Researcher: The target is a plasmid-related protein from Paracidovorax, and our nanobody covers a group of its helices and a neighbouring loop. Numbering is sequential along each chain, without an antibody scheme.

Target: MSAADDHGPAGFDETLWAHRCAELAARARGRSGAVWELYVRNLSADVDEVMPTVPTAARQRAAEIARDFGYETREVLAAEAPHPGQCAHFLPFDSCPLGCGSVEEHE

Starting nanobody: EVQLVESGGGLVQPGRSLTLSCAASGFTYPPPTMGWYRQAPGKQRELVAAIFFWLTNYADSVKGRFTISRDNAKNSIYLQMNSLRPEDTALYYCAALRRSENRFYWGQGTQVTVSS

The predicted pose of the binder on its target:
């Protein structure tokens, strides 16, 4: 039985939280148009606003899940400096689905 | 257990079309980022197309010919490959990015061969 991998801390439902993140992502998308940087900031602010409803013991796991939807912590966003080898979307350059590994295309 | 299962590969003549499919299962929630990669003999694996919600991206060599799409109800992605060329010959892999685990999941691949 791999119960620990399936549930996280007591009282925290990862599947329900992921559905909540998907709802927040849809809202952030509607407010951001096609602008990735605005989407990330809007999604991240909304996740941070809801995070207090998550049990304290589960908040690290909740934040990790939210990253799949584009969430970044306030510290990361304030730094505006991805790790070396990462693109502006905080993904490896060679593996970024937004194409960052080939060219800087901003005008 | 997480599985990505590709299908739709085959042998086709240049200029023809193929559609690849990838069904994802075993994820506790659908991965928002998925994509197609390919690897030809003696070459490194390269990104072909990726999708994240409304955002899509394509390798320069396939832009205008290939289209990625997603069916959220089936937790599946597709790659429509038009105007196929011999240089598109490769093993095509489905991939899903799980940022929460800092990892990619990969399928076993489906072979596409474009030859006369």
């Amino acid at each position: 039985m791999s119960a620990a991998d399936d549930h996280g801390p007591a009282g925290f439902d990862e599947t329900l939280w992921a559905h909540r993140c998907a709802e927040l992502a849809a809202r952030a998308r509607g407010r951001s148009g096609a602008v990735w940087e605005l989407y990330v900031r809007n999604l991240s602010a909304d996740v941070d606003e809801v995070m207090p409803t998550v049990p304290t013991a589960a908040r690290q796991r909740a934040a990790e899940i939210a990253r799949d939807f584009g969430y970044e912590t306030r510290e990361v966003l304030a730094a505006e400096a991805p790790h070396p080898g990462q693109c502006a979307h905080f993904l490896p350059f060679d593996s970024c689905p937004l194409g960052c590994g080939s060219v800087e295309e901003h005008e | 257990e997480v599985q990505l299962v590709e299908s739709g590969g085959g042998l086709v003549q240049p200029g023809r079309s193929l559609t690849l499919s990838c069904a994802a299962s075993g994820f506790t929630y659908p991965p928002p980022t998925m994509g197609w990669y390919r690897q030809a003999p003696g070459k490194q694996r390269e990104l072909v197309a990726a999708i994240f919600f409304w955002l899509t991206n394509y390798a320069d060599s396939v832009k205008g010919r290939f289209t990625i799409s997603r069916d959220n109800a089936k937790n599946s992605i597709y790659l429509q490959m038009n105007s196929l060329r011999p240089e598109d010959t490769a093993l095509y892999y489905c991939a899903a990015l799980r940022r929460s685990e800092n990892r990619f999941y990969w399928g076993q691949g489906t072979q596409v061969t474009v030859s006369s």

How does the binder sit on that surface?

Modeller: CDR1 lies against helical target residues including I65, D68 and F69. CDR2 covers the target's aromatic W36 and Y39 and its loop residues P97 and L98, while CDR3 meets its charged R67, D68 and E72. All structures and binding changes here come from computation, not measurement.

Researcher: Trial 1 makes F52I/L55K/N57E in CDR2. Can it out-bind the starting design?

Modeller: No, it is predicted to fall far short. Binder F52 and L55 originally rest on target W36, and binder N57 on target P97 and L98. A smaller side chain and new charges may suit this greasy surface poorly, but the variant has no reliable pose to confirm that.

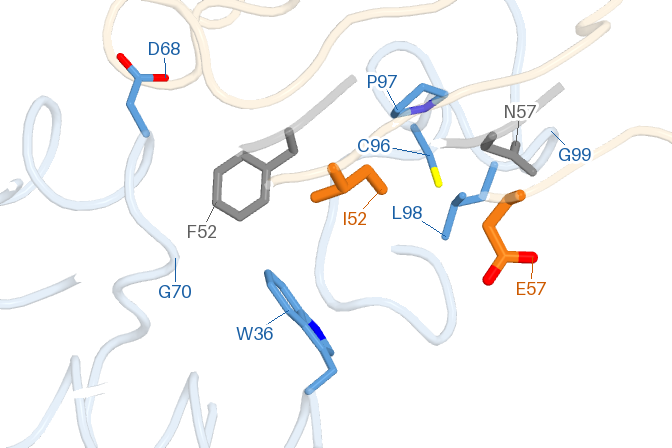
F52I and N57E near target W36, P97 and L98, with old side chains gray, new ones orange and target residues blue. The close-ups each come from a single predicted structure, whose polar contacts are dashed; a bond that most other predictions lack is treated as absent in the text.

Researcher: Can trial 2, W54Y/L97T/F104Y, be regarded as beneficial for engaging the target?

Modeller: No, it is modelled as highly detrimental. In CDR2, W54 lies against target R29 and Y39. In CDR3, L97 grazes target D68 and L91, and F104 meets target S95. The replacements are more polar, but the variant cannot be placed with confidence, so the cause stays open.

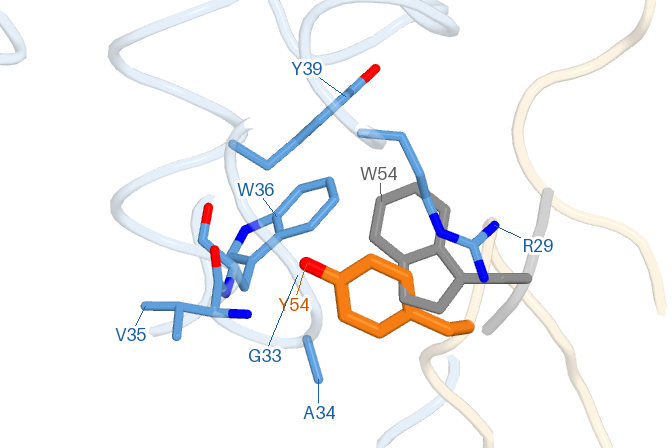
W54Y near target R29, W36 and Y39.

Researcher: Does trial 3, F53V/L55K/R98L, improve recognition of the target?

Modeller: Yes, predicted recognition improves, and this becomes the running best. The binder shifts: its V53 keeps target F69 and trades target A25 for W36, which binder K55 and now W54 also touch. A smaller residue 53 may let CDR2 settle around that tryptophan. The gain comes despite losing the salt bridge from binder R98 to target D68, and no single mutation can take the credit.

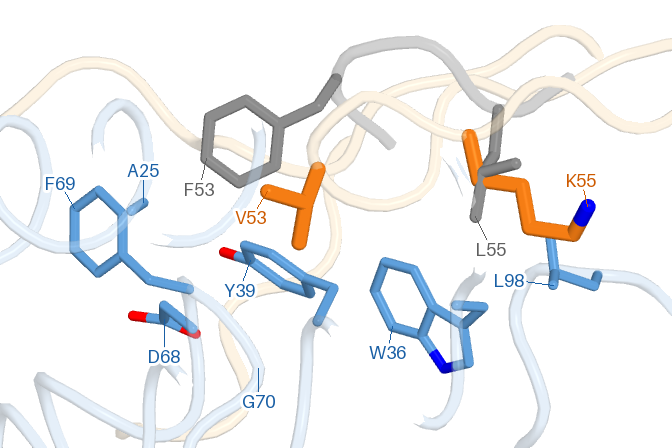
F53V and L55K near target A25, W36 and F69.

Researcher: Can trial 4, Y29L/T33V/F104M, out-bind the running best?

Modeller: No, its computed binding is far weaker. In CDR1, Y29 hydrogen-bonds to target D68, which leucine cannot do with its side chain. As the pose shifts, binder positions 33 and 104 both leave target P97. Losing both the hydrogen bond and that hold on the loop plausibly explains the drop.

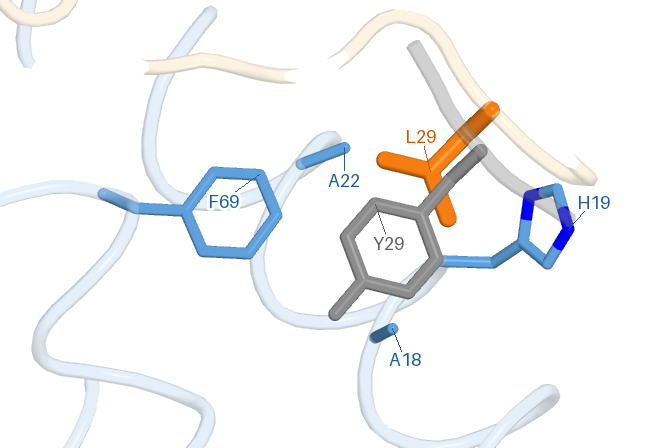
Y29L near target A18, H19 and F69, with the old binder laid onto the new pose.

Researcher: Is F52L/N57S/R99H, trial 5, beneficial for engagement?

Modeller: No, it is predicted to do considerable harm. Binder L52 and S57 keep their predecessors' contacts, so suspicion falls on CDR3. There, R99 forms a salt bridge with target E72 and a hydrogen bond to the backbone of target R67. The shorter, mostly neutral histidine makes neither.

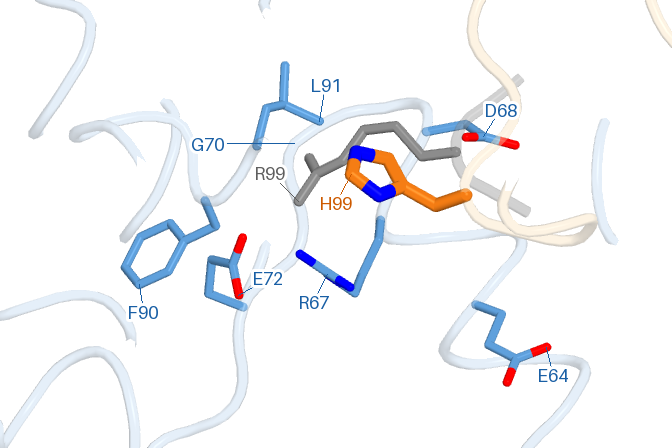
R99H near target R67, D68 and E72.

Researcher: Does F52I/N57E/F104I, trial 6, confer better recognition?

Modeller: Yes, modelled recognition improves, and these mutations join the running best. Binder I52 adds target H89 to W36 and L98. Binder E57 still touches target L98 but loses the hydrogen bond, and position 104 moves from target P97 to S95. The framework's Y37 now rests on target P97 and bonds to its backbone, so trimming the phenylalanines may seat that loop better. F52I, L55K and N57E, unfavorable together in trial 1, are now all present, suggesting that context matters.

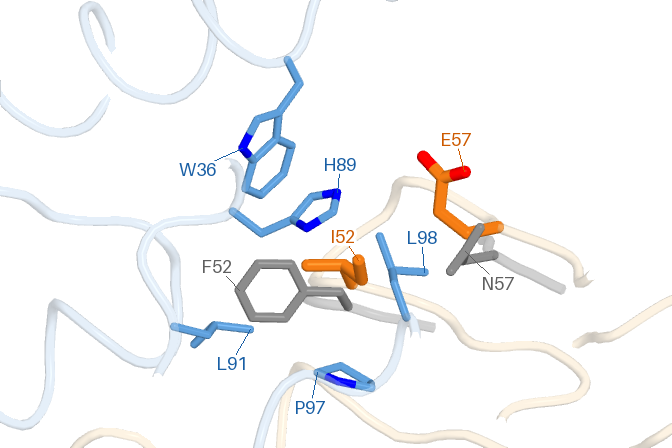
F52I and N57E near target W36, H89 and L98.

Researcher: Trial 7 is P32W/I52V/R99E. Can it bind more tightly than the running best?

Modeller: No, the prediction puts it far behind. Binder E99 pairs with target R67, but the bridge to target E72 disappears. Bulky W32 in CDR1 leaves target D68 for A22 and A25, while the shorter binder V52 loses target H89 and L98. The new charge pair apparently cannot offset these changes.

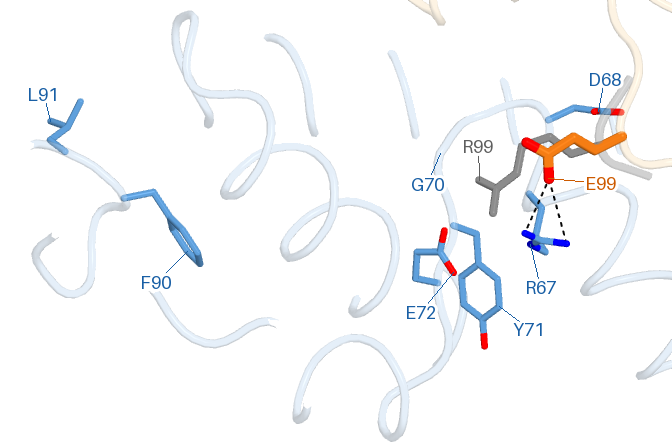
R99E near target R67, D68 and E72.

Researcher: Can trial 8, I52V/S100I/I104T, be counted as beneficial?

Modeller: No, it is computed to be very damaging. Isoleucine at binder position 100 lacks the hydroxyl that bonded to target D68. Binder V52 only brushes target W36, and T104 has no stable partner. The binder shifts and its framework lets go of target P97, so both the helical and loop contacts seem to suffer.

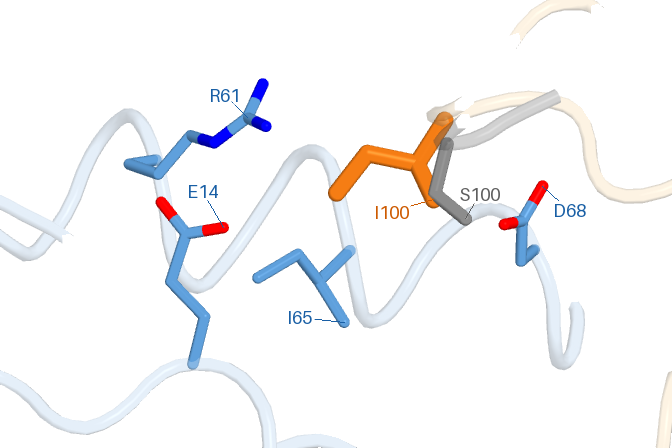
S100I near target R61, I65 and D68, with the old binder laid onto the new pose.

Researcher: Does recognition improve with W54D/R99D/I104H in trial 9?

Modeller: No, it is expected to worsen sharply. The mutations remove binder W54's ring from target R29, A34, W36 and Y39, reverse the charge facing target E72, and replace the isoleucine on target S95. Lost packing and repulsion are plausible causes, though no dependable pose emerges.

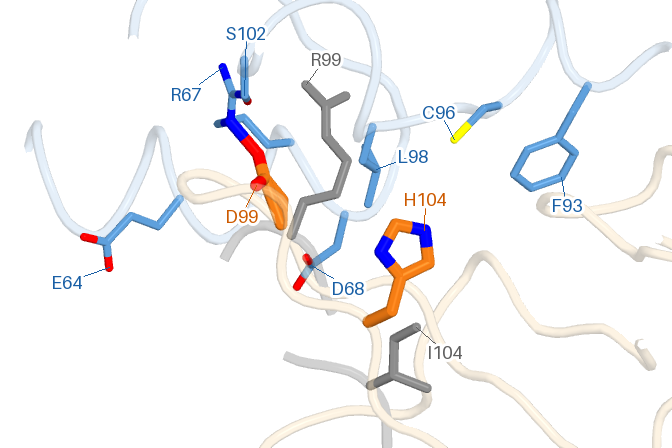
R99D and I104H, shown with target R67, D68, F93 and C96.

Researcher: Can T33I/W54E/S100T, trial 10, out-bind the running best?

Modeller: No, it trails by a wide margin in the prediction. Binder E54 gains a salt bridge with target R29 but gives up target A34, W36 and Y39. In the shifted pose, binder I33 touches target D68, while binder T100 and Y29 no longer hydrogen-bond to it. The salt bridge seems a poor trade for all that.

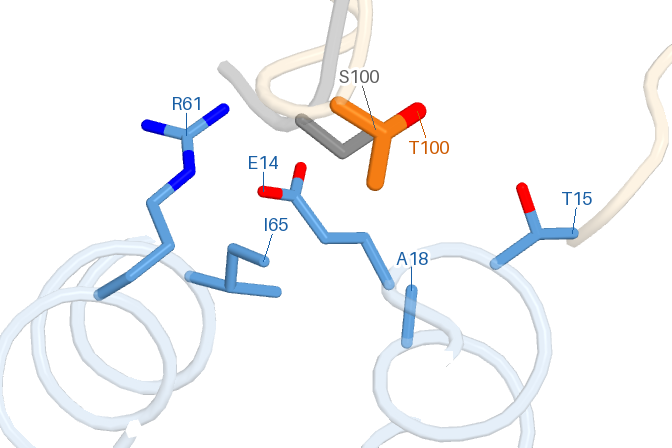
S100T near target E14, R61 and I65, with the old binder laid onto the new pose.

Researcher: Is trial 11, V53I/L97S/N102T, helpful for engaging the target?

Modeller: No, it is modelled as strongly detrimental. Binder V53 fits against target W36 and F69, L97 against target L91 and P97, and N102 only skims target P92. Isoleucine might crowd the first site and serine underfill the second, but without a trustworthy pose that is conjecture.

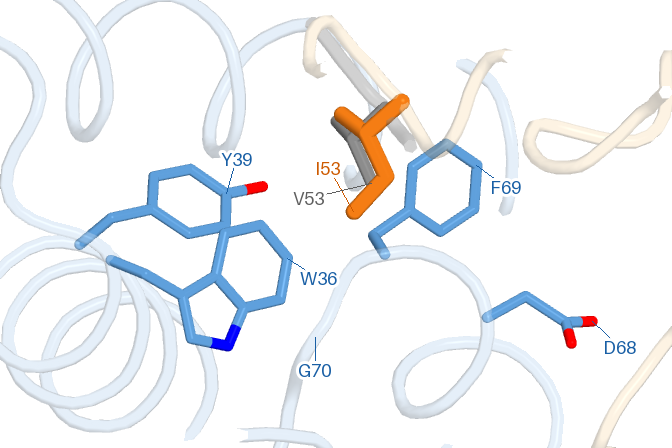
V53I near target W36, Y39 and F69.

Researcher: Does T28H/W54I/L97I, trial 12, give improved recognition?

Modeller: No, predicted recognition is much worse. The binder adopts a different pose, with I54 against target E37, V40, L77 and E80. Its H28 loses the backbone bond to target T15, and its I97 leaves target L91 and P97. Hydrophobic character alone seems insufficient to preserve the fit.

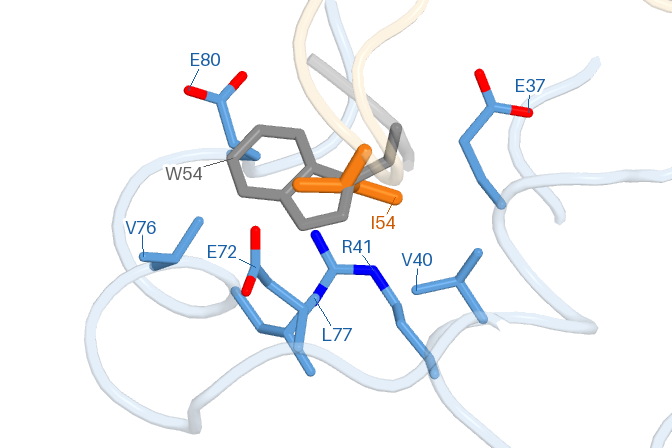
W54I near target E37, V40, L77 and E80, with the old binder laid onto the new pose.

Researcher: Can trial 13, E57N/N102D/I104L, beat the running best?

Modeller: No, computed binding falls far short. Binder N57 gains hydrogen bonds to the backbone of target P97 and L98, but binder Y37 and L97 stop packing against that proline. Binder L104 hardly reaches target S95, and D102 holds no lasting contact. These mixed changes do not readily explain so large a drop.

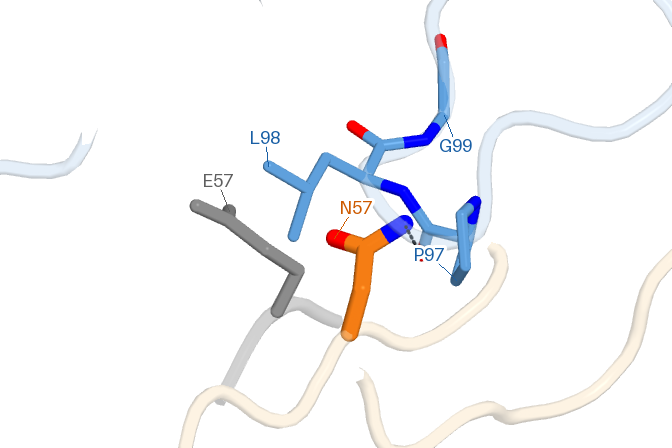
E57N near target P97, L98 and G99.

Researcher: Does engagement benefit from A50E/R99E/I104L in trial 14?

Modeller: No, it is predicted to suffer greatly. Binder E99 again swaps target E72 for R67 as its charge partner. In CDR2, the small A50 sat at the edge of target P97 and L98, where glutamate finds no steady contact. Binder L104 and Y37 also lose the loop as the pose shifts, perhaps because an acid fits poorly at position 50.

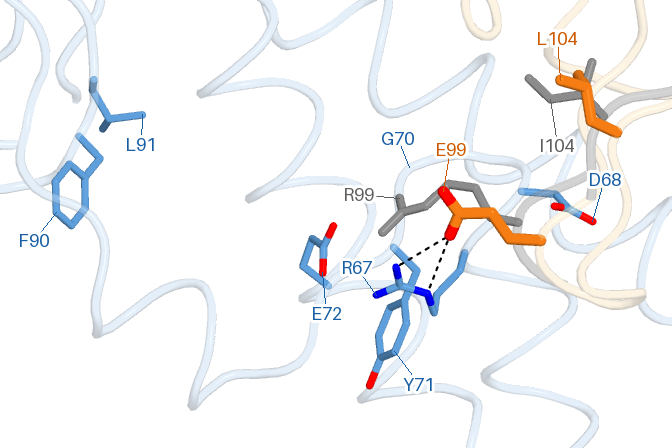
R99E and I104L, shown with target R67, E72 and L91.

Researcher: Does trial 15, T28S/L97Y/R99N, improve recognition?

Modeller: No, modelled recognition declines steeply. Binder N99 keeps the backbone bond to target D68 but has no charge to pair with target E72. The larger binder Y97 loses target L91 and P97, and S28 only grazes target T15. The pose shifts, and binder I52 leaves target W36 and L98, suggesting that the disruption spreads to CDR2.

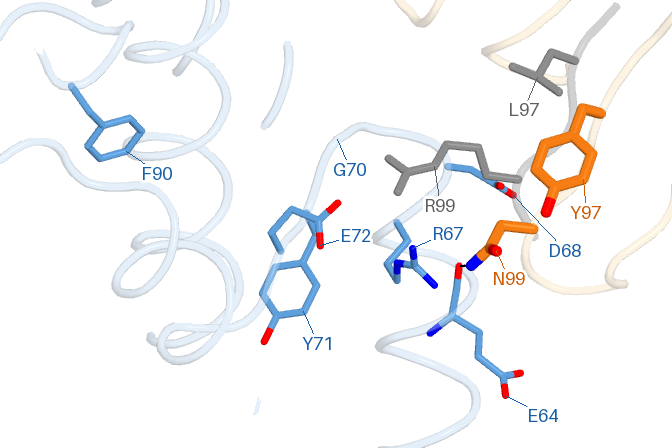
R99N and L97Y, shown with target R67, D68 and E72.

Researcher: Can T28A/Y29F/R99G, trial 16, out-bind the running best?

Modeller: No, it is expected to bind far less well. Phenylalanine lacks the hydroxyl that binder Y29 offers target D68, and glycine removes the side chain reaching target E72. Binder T28 bonds to target T15 through its backbone, which alanine could in principle preserve. No pose is secure enough to check these inferences.

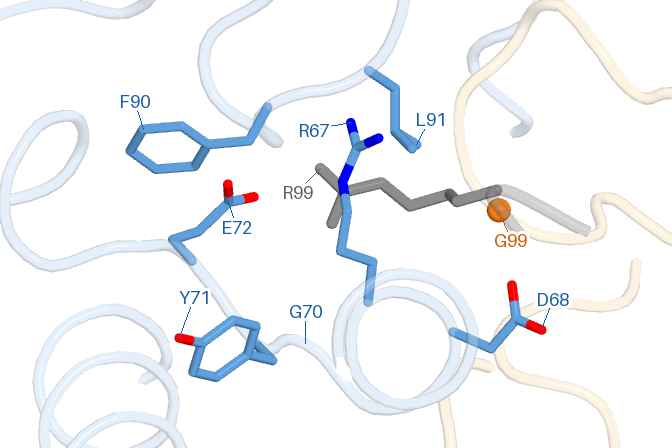
R99G near target R67, D68 and E72, with the variant laid onto the earlier design's pose.

Researcher: Trial 17 restores starting residues with E57N/L98R/I104F. Is that beneficial?

Modeller: No, it is computed to be highly detrimental. In the running best, E57 touches target L98, I104 touches target S95, and the binder's own L98 just brushes target D68. Arginine once formed a salt bridge there, but this variant has no convincing placement, so contacts cannot explain the result.

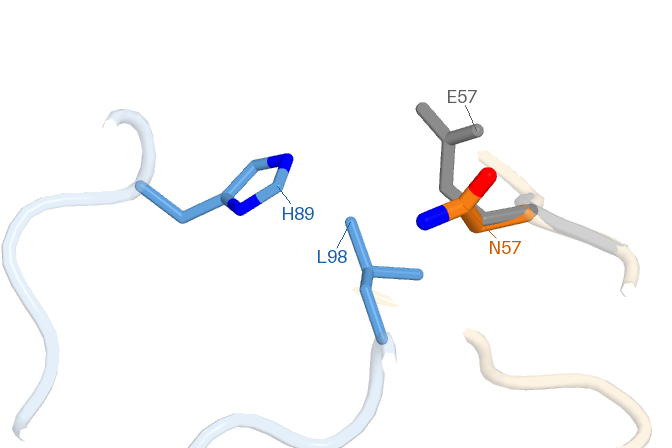
E57N near target H89 and L98, with the variant laid onto the earlier design's pose.

Researcher: Does T28A/W54I/K55W, trial 18, confer improved recognition?

Modeller: No, predicted recognition worsens greatly. Binder W55 lies on target W36 and Y39, while I54 loses target A34 and W36, and A28 loses the bond to target T15. With the pose displaced, binder Y29 leaves target F69 and binder Y37 leaves target P97. A neighbouring tryptophan apparently does not substitute for W54 here.

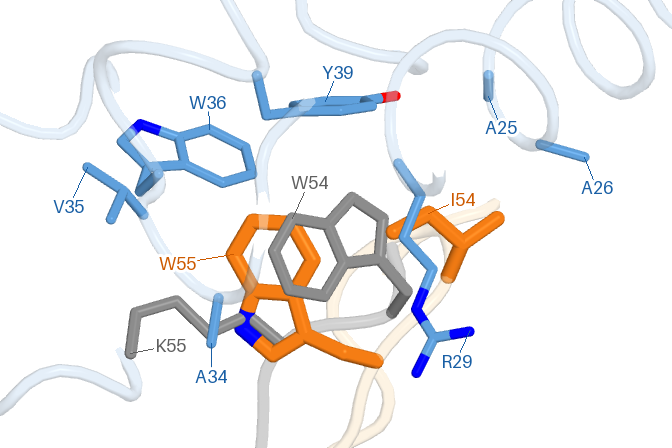
W54I and K55W near target R29, W36 and Y39.

Researcher: Which design is best overall?

Modeller: The one from trial 6, carrying F52I/F53V/L55K/N57E/R98L/F104I. It is predicted to bind far better than the start, with a confidently modelled interface.

Final nanobody: EVQLVESGGGLVQPGRSLTLSCAASGFTYPPPTMGWYRQAPGKQRELVAAIIVWKTEYADSVKGRFTISRDNAKNSIYLQMNSLRPEDTALYYCAALLRSENRIYWGQGTQVTVSS

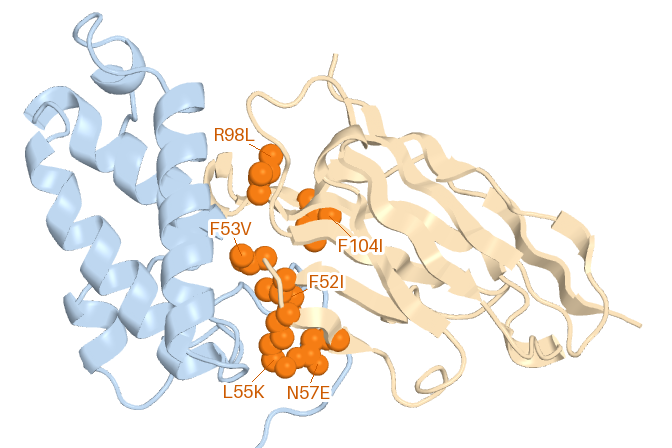
The whole final complex, with the target pale blue, the binder pale orange and side chains that differ from the start as orange spheres.

Researcher: What does this target want from a binder?

Modeller: At the charged patch, the predictions favor hydroxyls at binder Y29 and S100 for target D68, and a long, positive R99 for target E72. Around target W36, they favor a broad aromatic W54 beside compact, branched I52 and V53. The target loop around P97 and L98 is best held by mostly nonpolar binder residues: framework Y37 and L47, with L97 and I104 in CDR3.

They disfavor replacing binder W54, L97 or R99, removing those hydroxyls, or shortening I52 to valine, and new salt bridges did not rescue variants that lost existing contacts. Because the mutations came in groups, these preferences are inferred from combinations, and a substitution that fares poorly in one setting may be accepted in another.